# Side-chain changes in a minibinder against an Actinomycetota STAS domain protein

The target was a STAS domain-containing protein from Actinomycetota, and the sequence used may represent just one domain of it.

Target sequence: MPDTWGLARTAEGLFAHGEIDLATADPFEERASEAVMKAAGSSVLIDLSGVTFMDSSGMRALIRVLELRSGKSLIVQPSRQVFMLLQLVALTDGVLPNVEILEPPLLDRPPVPD

The 73-residue starting minibinder: NNGPPSPALIFAFKFILSFLKLFLQDAKKEGDKDAIEVYKQLIKELKKAFEDDSPDRMKDVMKKLLKFFLARN

The predicted pose of the binder on its target:
């Protein structure tokens, strides 16, 4: 069966897509953490604009990635659904000073090589 | 008397409750007695905030969770 999610390293950081839930949260956390720690430069783009679904397991995994002591500035590009959840859990209120949450794009995009 | 809670408030309550329970489950697996007590108290606060139809207080529960979790990691 094809995977319901994926993650690729990009020049700016990482791009993730699909469904991040109980089944996929642990591998998402592992691969995203690795990408953040291995990224070049002092800023990392965590592009979640391809994530079509996230539940509480996925959000917990994301928070664990964002709290990594990487020494970097993290920029999160959410999908619309992920943005709503980030608002719900108060991450858009500046609780993590090294993390910036962007507004979602007008429409969520499927994974597209860039 | 507030009437029935909105669908948005119900969704927020269910999501945040699930989220807190995951952190509580982790604390129990680790035997972290102080964290267990904190997460149990936050769940009580969340339920009260929901009963009072207060999305702002539900968000305050999340801010407390995040501050506590980040301070310990």
């Amino acid at each position: 069966m094809p995977d319901t999610w994926g993650l690729a390293r990009t020049a700016e950081g990482l791009f993730a897509h699909g469904e991040i839930d109980l089944a996929t949260a642990d591998p998402f956390e592992e691969r995203a953490s690795e990408a953040v720690m291995k990224a070049a430069g002092s800023s990392v783009l965590i592009d979640l604009s391809g994530v079509t679904f996230m539940d509480s397991s996925g959000m917990r995994a994301l928070i664990r990635v964002l709290e990594l002591r990487s020494g970097k500035s993290l920029i999160v590009q959410p999908s619309r659904q992920v943005f709503m959840l980030l608002q719900l859990v108060a991450l858009t209120d500046g609780v993590l000073p090294n993390v910036e949450i962007l507004e979602p794009p007008l429409l969520d995009r499927p994974p597209v090589p860039d | 008397n507030n009437g029935p809670p909105s669908p948005a408030l119900i969704f927020a309550f269910k999501f945040i409750l699930s989220f807190l329970k995951l952190f509580l489950q982790d604390a129990k697996k680790e035997g972290d007695k102080d964290a267990i007590e904190v997460y149990k108290q936050l769940i009580k606060e969340l339920k009260k905030a929901f009963e009072d139809d207060s999305p702002d207080r539900m968000k305050d529960v999340m801010k407390k969770l995040l501050k506590f979790f980040l301070a310990r990691n």

The site spanned two helical stretches of the target and their adjoining loops, roughly M54 to R69 and M84 to P97. It combined hydrophobic residues such as M59, I63, L85, L88 and V89 with charged R60, R64, E67 and D93. The binder faced it with helices 1 and 3.

None of these binders was made or tested; all structures and binding effects were predicted. Each mutant was built on the running best, initially the starting design, and compared with it.

## I16W+F19E

I16W+F19E yielded a far looser predicted binder. On helix 1, I16 had touched target L88, while F19 had covered target S56, M59, R60 and I63. The mutant could not be placed reliably. Burying a carboxylate or crowding in a tryptophan could each have been responsible.

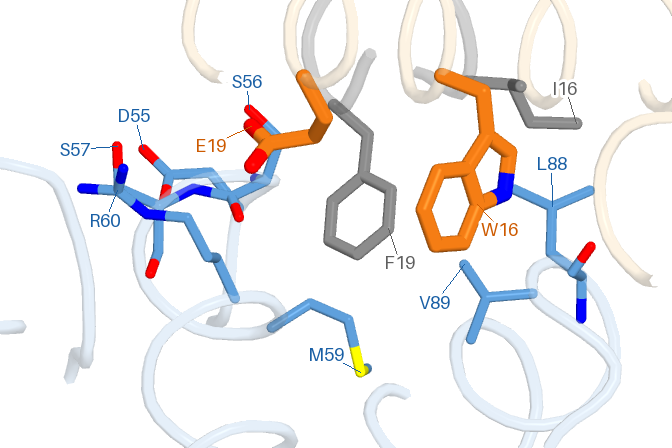
I16W+F19E laid onto the earlier pose near target M59, R60 and L88, with old side chains gray, new ones orange and target residues blue. Each close-up shows one of several predicted models, with close polar atoms joined by dashes; the text counts only contacts that most of the models share.

## K59L+N73M

With K59L+N73M, recognition of the target was expected to deteriorate. On helix 3, leucine kept K59's contact with target A90 but lost its salt bridge to target D93. At the binder's end, a backbone hydrogen bond to target R69 gave way to a glancing contact with target E67. Either polar loss may have mattered.

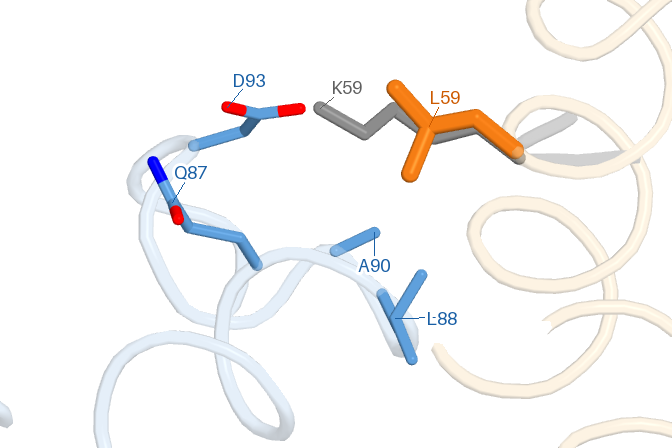
K59L beside target A90 and D93.

## M62F

Predicted binding after M62F was much weaker. Both side chains rested on target V89 from helix 3, but binder K59 lost its salt bridge to target D93. The rigid ring may have fitted less easily than flexible methionine, disturbing its neighbors.

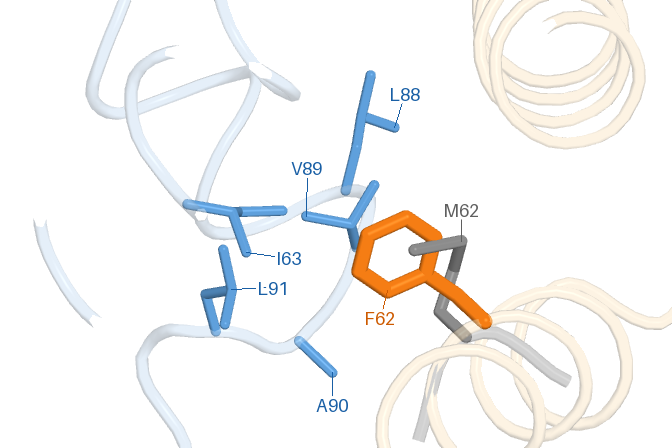
M62F near target I63, V89 and L91.

## F19R

F19R gave a binder computed to be roughly equivalent to the running best. Of phenylalanine's contacts, arginine kept only target I63, adding a salt bridge to target E67. The binder shifted, with its A8 and F11 gaining contacts as its F15 lost some. These effects may have canceled out, and the change was not kept.

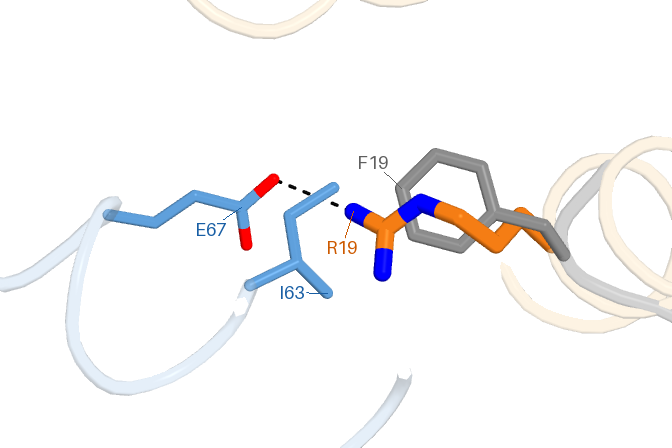
F19R near target I63 and E67, with the old binder laid onto the new pose.

## F15I

Recognition was predicted to deteriorate sharply with F15I. From helix 1, the phenylalanine had spanned target D55, S56, M59, L85, L88 and V89. No dependable pose emerged for the mutant, but a shorter, branched side chain presumably could not cover the same surface.

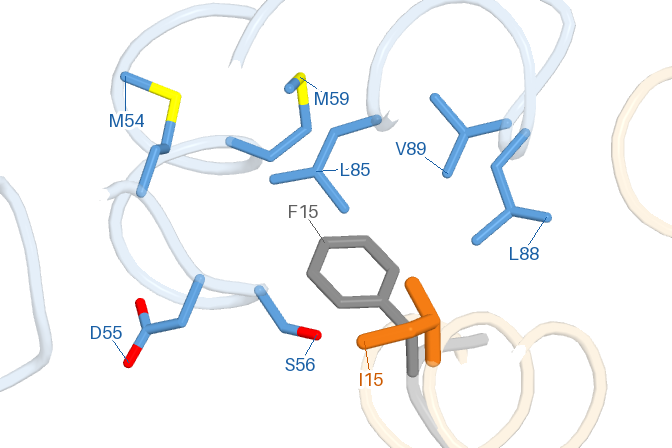
F15I among target D55, S56, M59, L85, L88 and V89.

## S18T+L22Y

Modeled binding after S18T+L22Y was much weaker. On helix 1, threonine settled against target S56, which serine had only grazed, and tyrosine kept leucine's contacts with target S56, S57 and R60. Binder F15 even gained a backbone hydrogen bond to target S56. The contacts did not explain the decline.

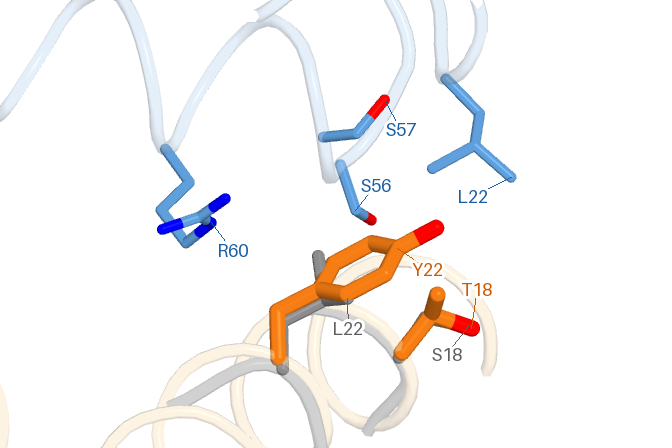
S18T+L22Y beside target S56, S57 and R60.

## F15V

F15V produced a much looser binder in the prediction. Valine made a backbone hydrogen bond to target S56, but of the ring's broad packing only target L85 remained. Binder F11 also lost target L85, and binder L70 lost target E67. As with isoleucine, hydrophobicity without the ring's reach seemed insufficient.

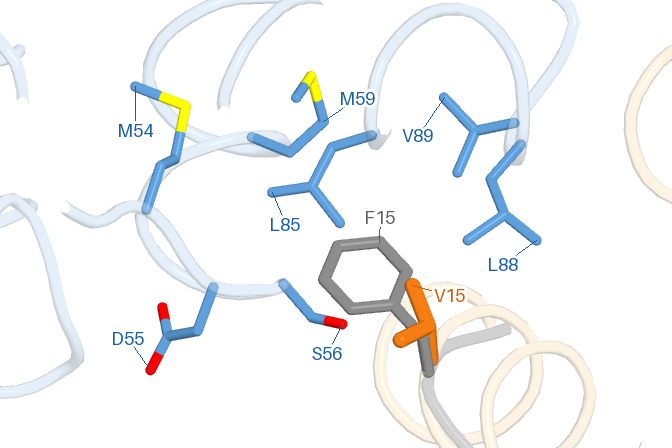
F15V near target S56, M59, L85 and V89.

## F23Q

With F23Q in place, recognition was expected to worsen. Phenylalanine on helix 1 had lain against target R60, and glutamine kept that contact while adding a hydrogen bond to it. An aromatic face against arginine may have been worth more than a hydrogen bond that competed with water.

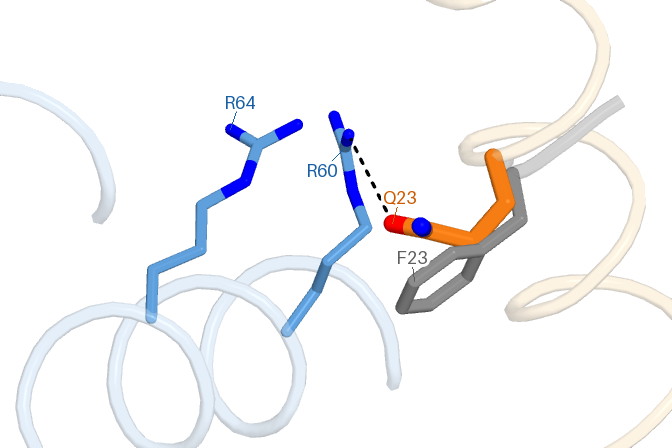
F23Q beside target R60 and R64.

## F19W

Binding after F19W was predicted to be far weaker. Tryptophan retained phenylalanine's partners, reached target V89 and hydrogen-bonded to the backbone of target S56. Meanwhile, target E67 traded contact with binder L70 for binder N73. The added contacts did not account for the result, though the larger ring may have strained the fit.

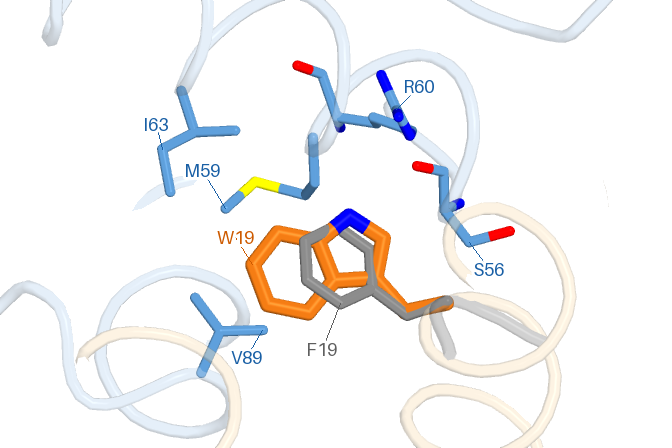
F19W among target S56, M59, R60, I63 and V89.

## F11D+F69A

F11D+F69A yielded a far looser modeled binder. F11 on helix 1 had covered target M84, L85 and L88, and F69 on helix 3 had met target I63 and E67. The mutant's pose was uncertain. Aspartate facing a hydrophobic patch was a plausible cost, but neither change was tried alone.

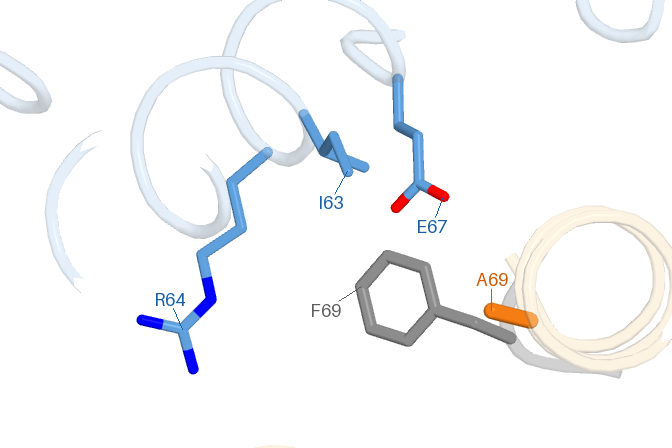
F69A near target I63, R64 and E67.

## S54D+F69R

With S54D+F69R, recognition was predicted to improve greatly. Binder position 54, in a loop, made no lasting target contact before or after. At binder position 69, arginine gave up target I63 but stayed against target E67 and formed a salt bridge with it, despite the like charge of target R64 nearby. Binder N73 gained a hydrogen bond to target E67's backbone and contact with the target's own R69, while binder L70 lost target E67.

The salt bridge was a plausible explanation, although S54D could have contributed indirectly. Both changes were carried forward in the new running best.

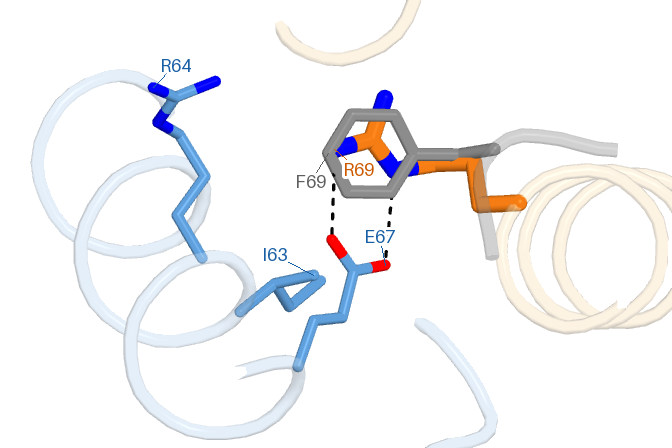
F69R beside target I63, R64 and E67.

## L22Q

Computed binding after L22Q was about the same. Leucine had rested on target S56, S57 and R60; glutamine hydrogen-bonded to the first two and packed against the last two. This polar edge apparently accepted either chemistry, and leucine stayed.

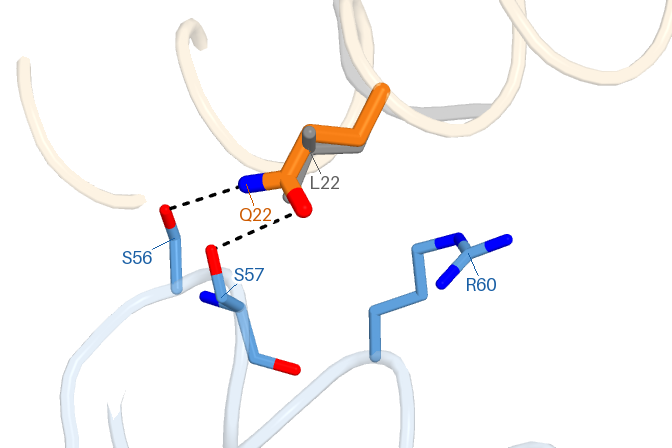
L22Q beside target S56, S57 and R60.

## F15I+S18L

F15I+S18L gave a binder predicted to be far looser. Isoleucine kept only target S56 from the ring's many partners, while L18 pressed on that same residue, which serine had scarcely reached. Given the earlier F15I result, losing the ring was probably enough to explain this.

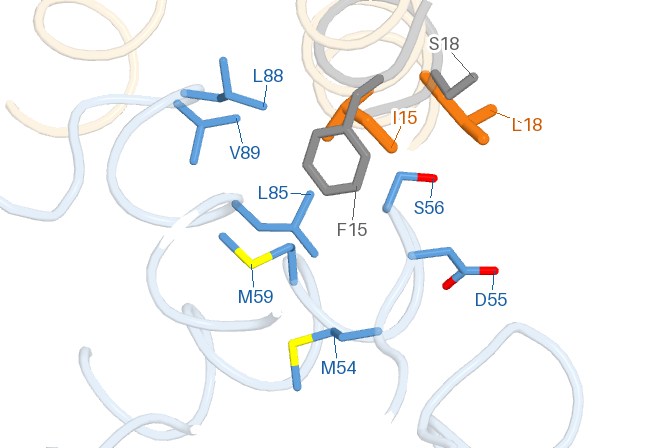
F15I+S18L near target S56, M59, L85 and V89.

## F15A+F19Q

Recognition was expected to fall steeply with F15A+F19Q. Alanine reached only target S56 and M59, and glutamine kept target R60 and I63 but lost M59 and V89. The binder moved, with its L22 and F23 also shedding contacts. Removing both rings probably left too little hydrophobic bulk at the center.

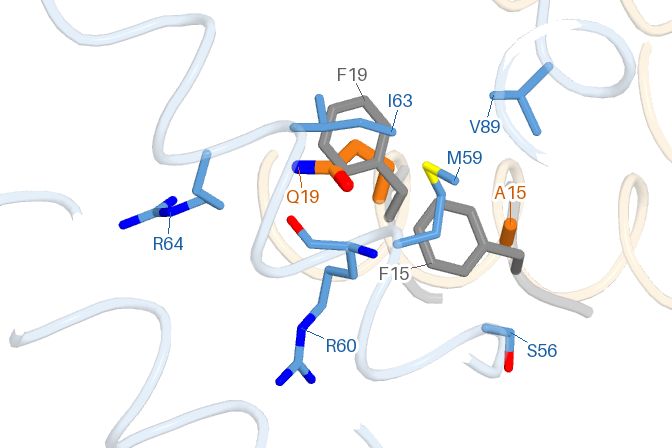
F15A+F19Q near target S56, M59, R60 and I63, with the old binder laid onto the new pose.

## M62G+K67W

Predicted binding after M62G+K67W was essentially unchanged. On helix 3, glycine nearly abandoned methionine's contact with target V89, while tryptophan lay on target V95, which lysine had only brushed. Binder K63 also gained target V95. A gain may have offset a loss, or both may have been minor. Neither change was kept.

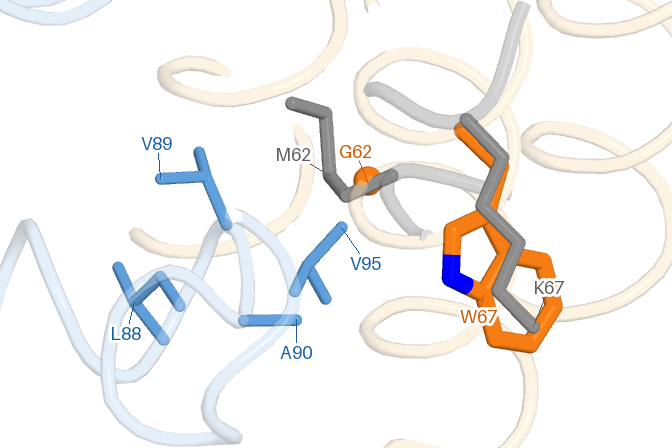
M62G+K67W near target V89 and V95.

## D26E+L66M

D26E+L66M yielded a looser predicted binder. On helix 1, glutamate kept aspartate's salt bridge to target R60 and added one to target R64. On helix 3, methionine retained target I63, L91 and V95 but exchanged A90 for L96. The contacts offered no clear cause, though ordering two more flexible side chains may have carried a cost.

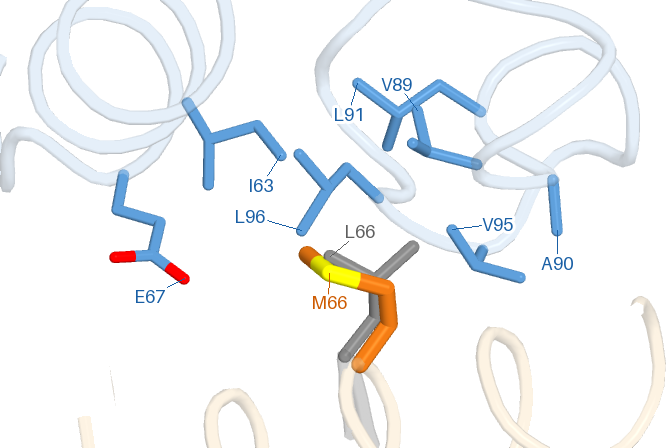
L66M among target I63, A90, L91, V95 and L96.

## F19L

With F19L, recognition was predicted to improve. Leucine held target M59, R60 and I63 while releasing V89. Binder F23 now reached target I63, and binder K59 hydrogen-bonded to the backbone of target Q87. A smaller hydrophobic side chain may have let both helices settle better. This mutant became the running best.

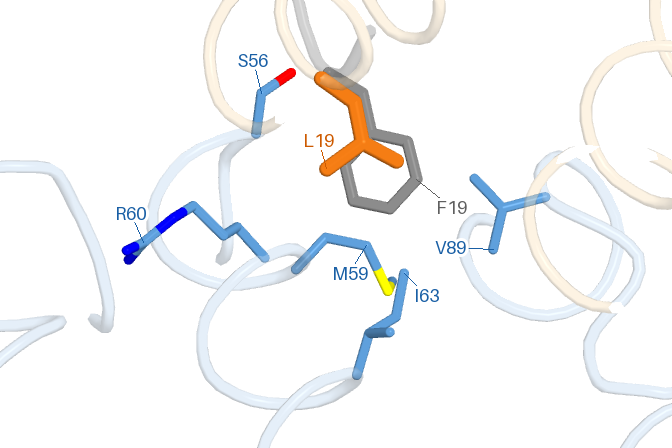
F19L among target M59, R60, I63 and V89.

## F15I+F23E

Modeled binding after F15I+F23E was far weaker. Isoleucine kept target S56, L85 and V89 but lost D55 and M59. Glutamate replaced F23's packing on target R60 and I63 with a salt bridge to R60, and binder I16 and L22 also lost contacts. Replacing either ring alone had been unfavorable earlier, so both changes may have contributed.

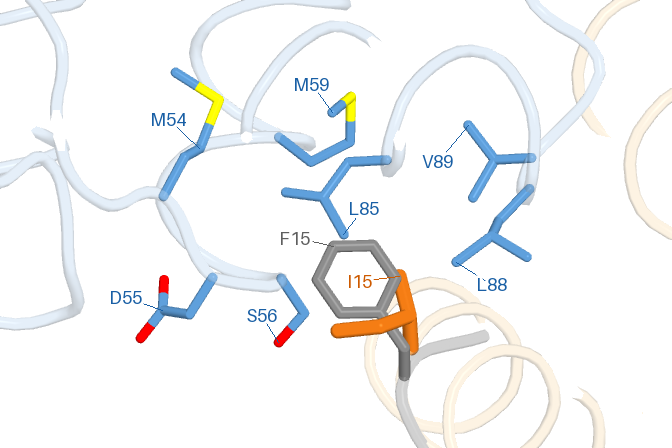
F15I near target D55, S56, M59, L85 and V89.

## L22Q+N73Q

L22Q+N73Q gave a binder predicted to be about equal to the running best. Q22 again traded some packing for hydrogen bonds to target S56 and S57, and binder S18 gained one to target S56. Q73 preserved asparagine's contacts with target E67's backbone and target R69. Both positions seemed tolerant of glutamine, but neither change was kept.

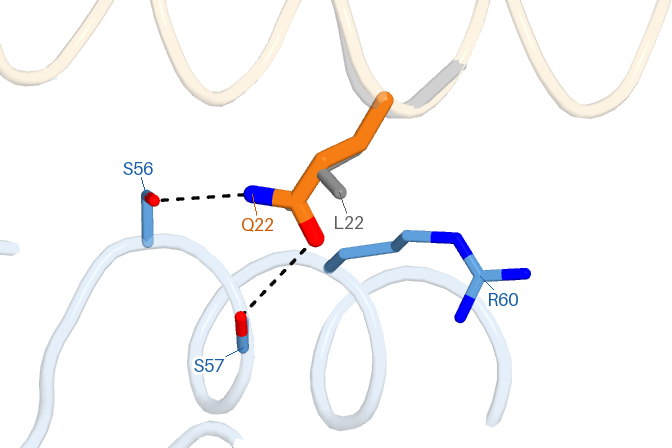
L22Q next to target S56, S57 and R60.

## What this target wants from a binder

The best design overall carried F19L+S54D+F69R and was predicted to bind far better than the start, with a confidently modeled interface.

Final sequence: NNGPPSPALIFAFKFILSLLKLFLQDAKKEGDKDAIEVYKQLIKELKKAFEDDDPDRMKDVMKKLLKFRLARN

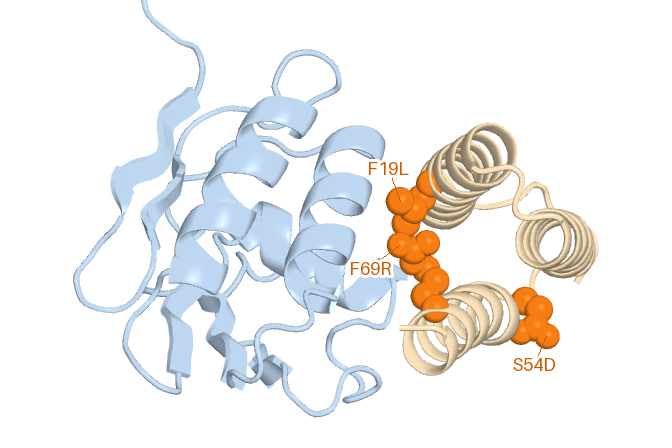
The whole final complex, with the target pale blue, the binder pale orange and the side chains of F19L+S54D+F69R as orange spheres.

On binder helix 1, the predictions favored phenylalanine at 15, spread across target M59, L85 and V89; every mutant with a smaller residue there fared far worse. Position 19 did best with leucine against target M59, R60 and I63. Tryptophan there was strongly disfavored, while arginine broke even with phenylalanine in a shifted pose. Position 23 favored phenylalanine against target R60, and 22 accepted leucine or glutamine. Binder F11, A12 and I16 covered target L88, and binder D26 paired with target R60, though none was changed alone.

On helix 3, the predictions favored methionine over phenylalanine at 62 and, in company with S54D, arginine at 69 facing target E67. The best design also kept lysines at 59 and 63 beside target D93, leucine at 66 on the hydrophobic surface, and an amide at terminal position 73.

Overall, the predictions argued against shrinking position 15, enlarging the hydrophobic side chains at 19 or 62, or making 23 polar. Extra hydrogen bonds and salt bridges were an unreliable guide, since several mutants gained them and were still predicted to bind more weakly.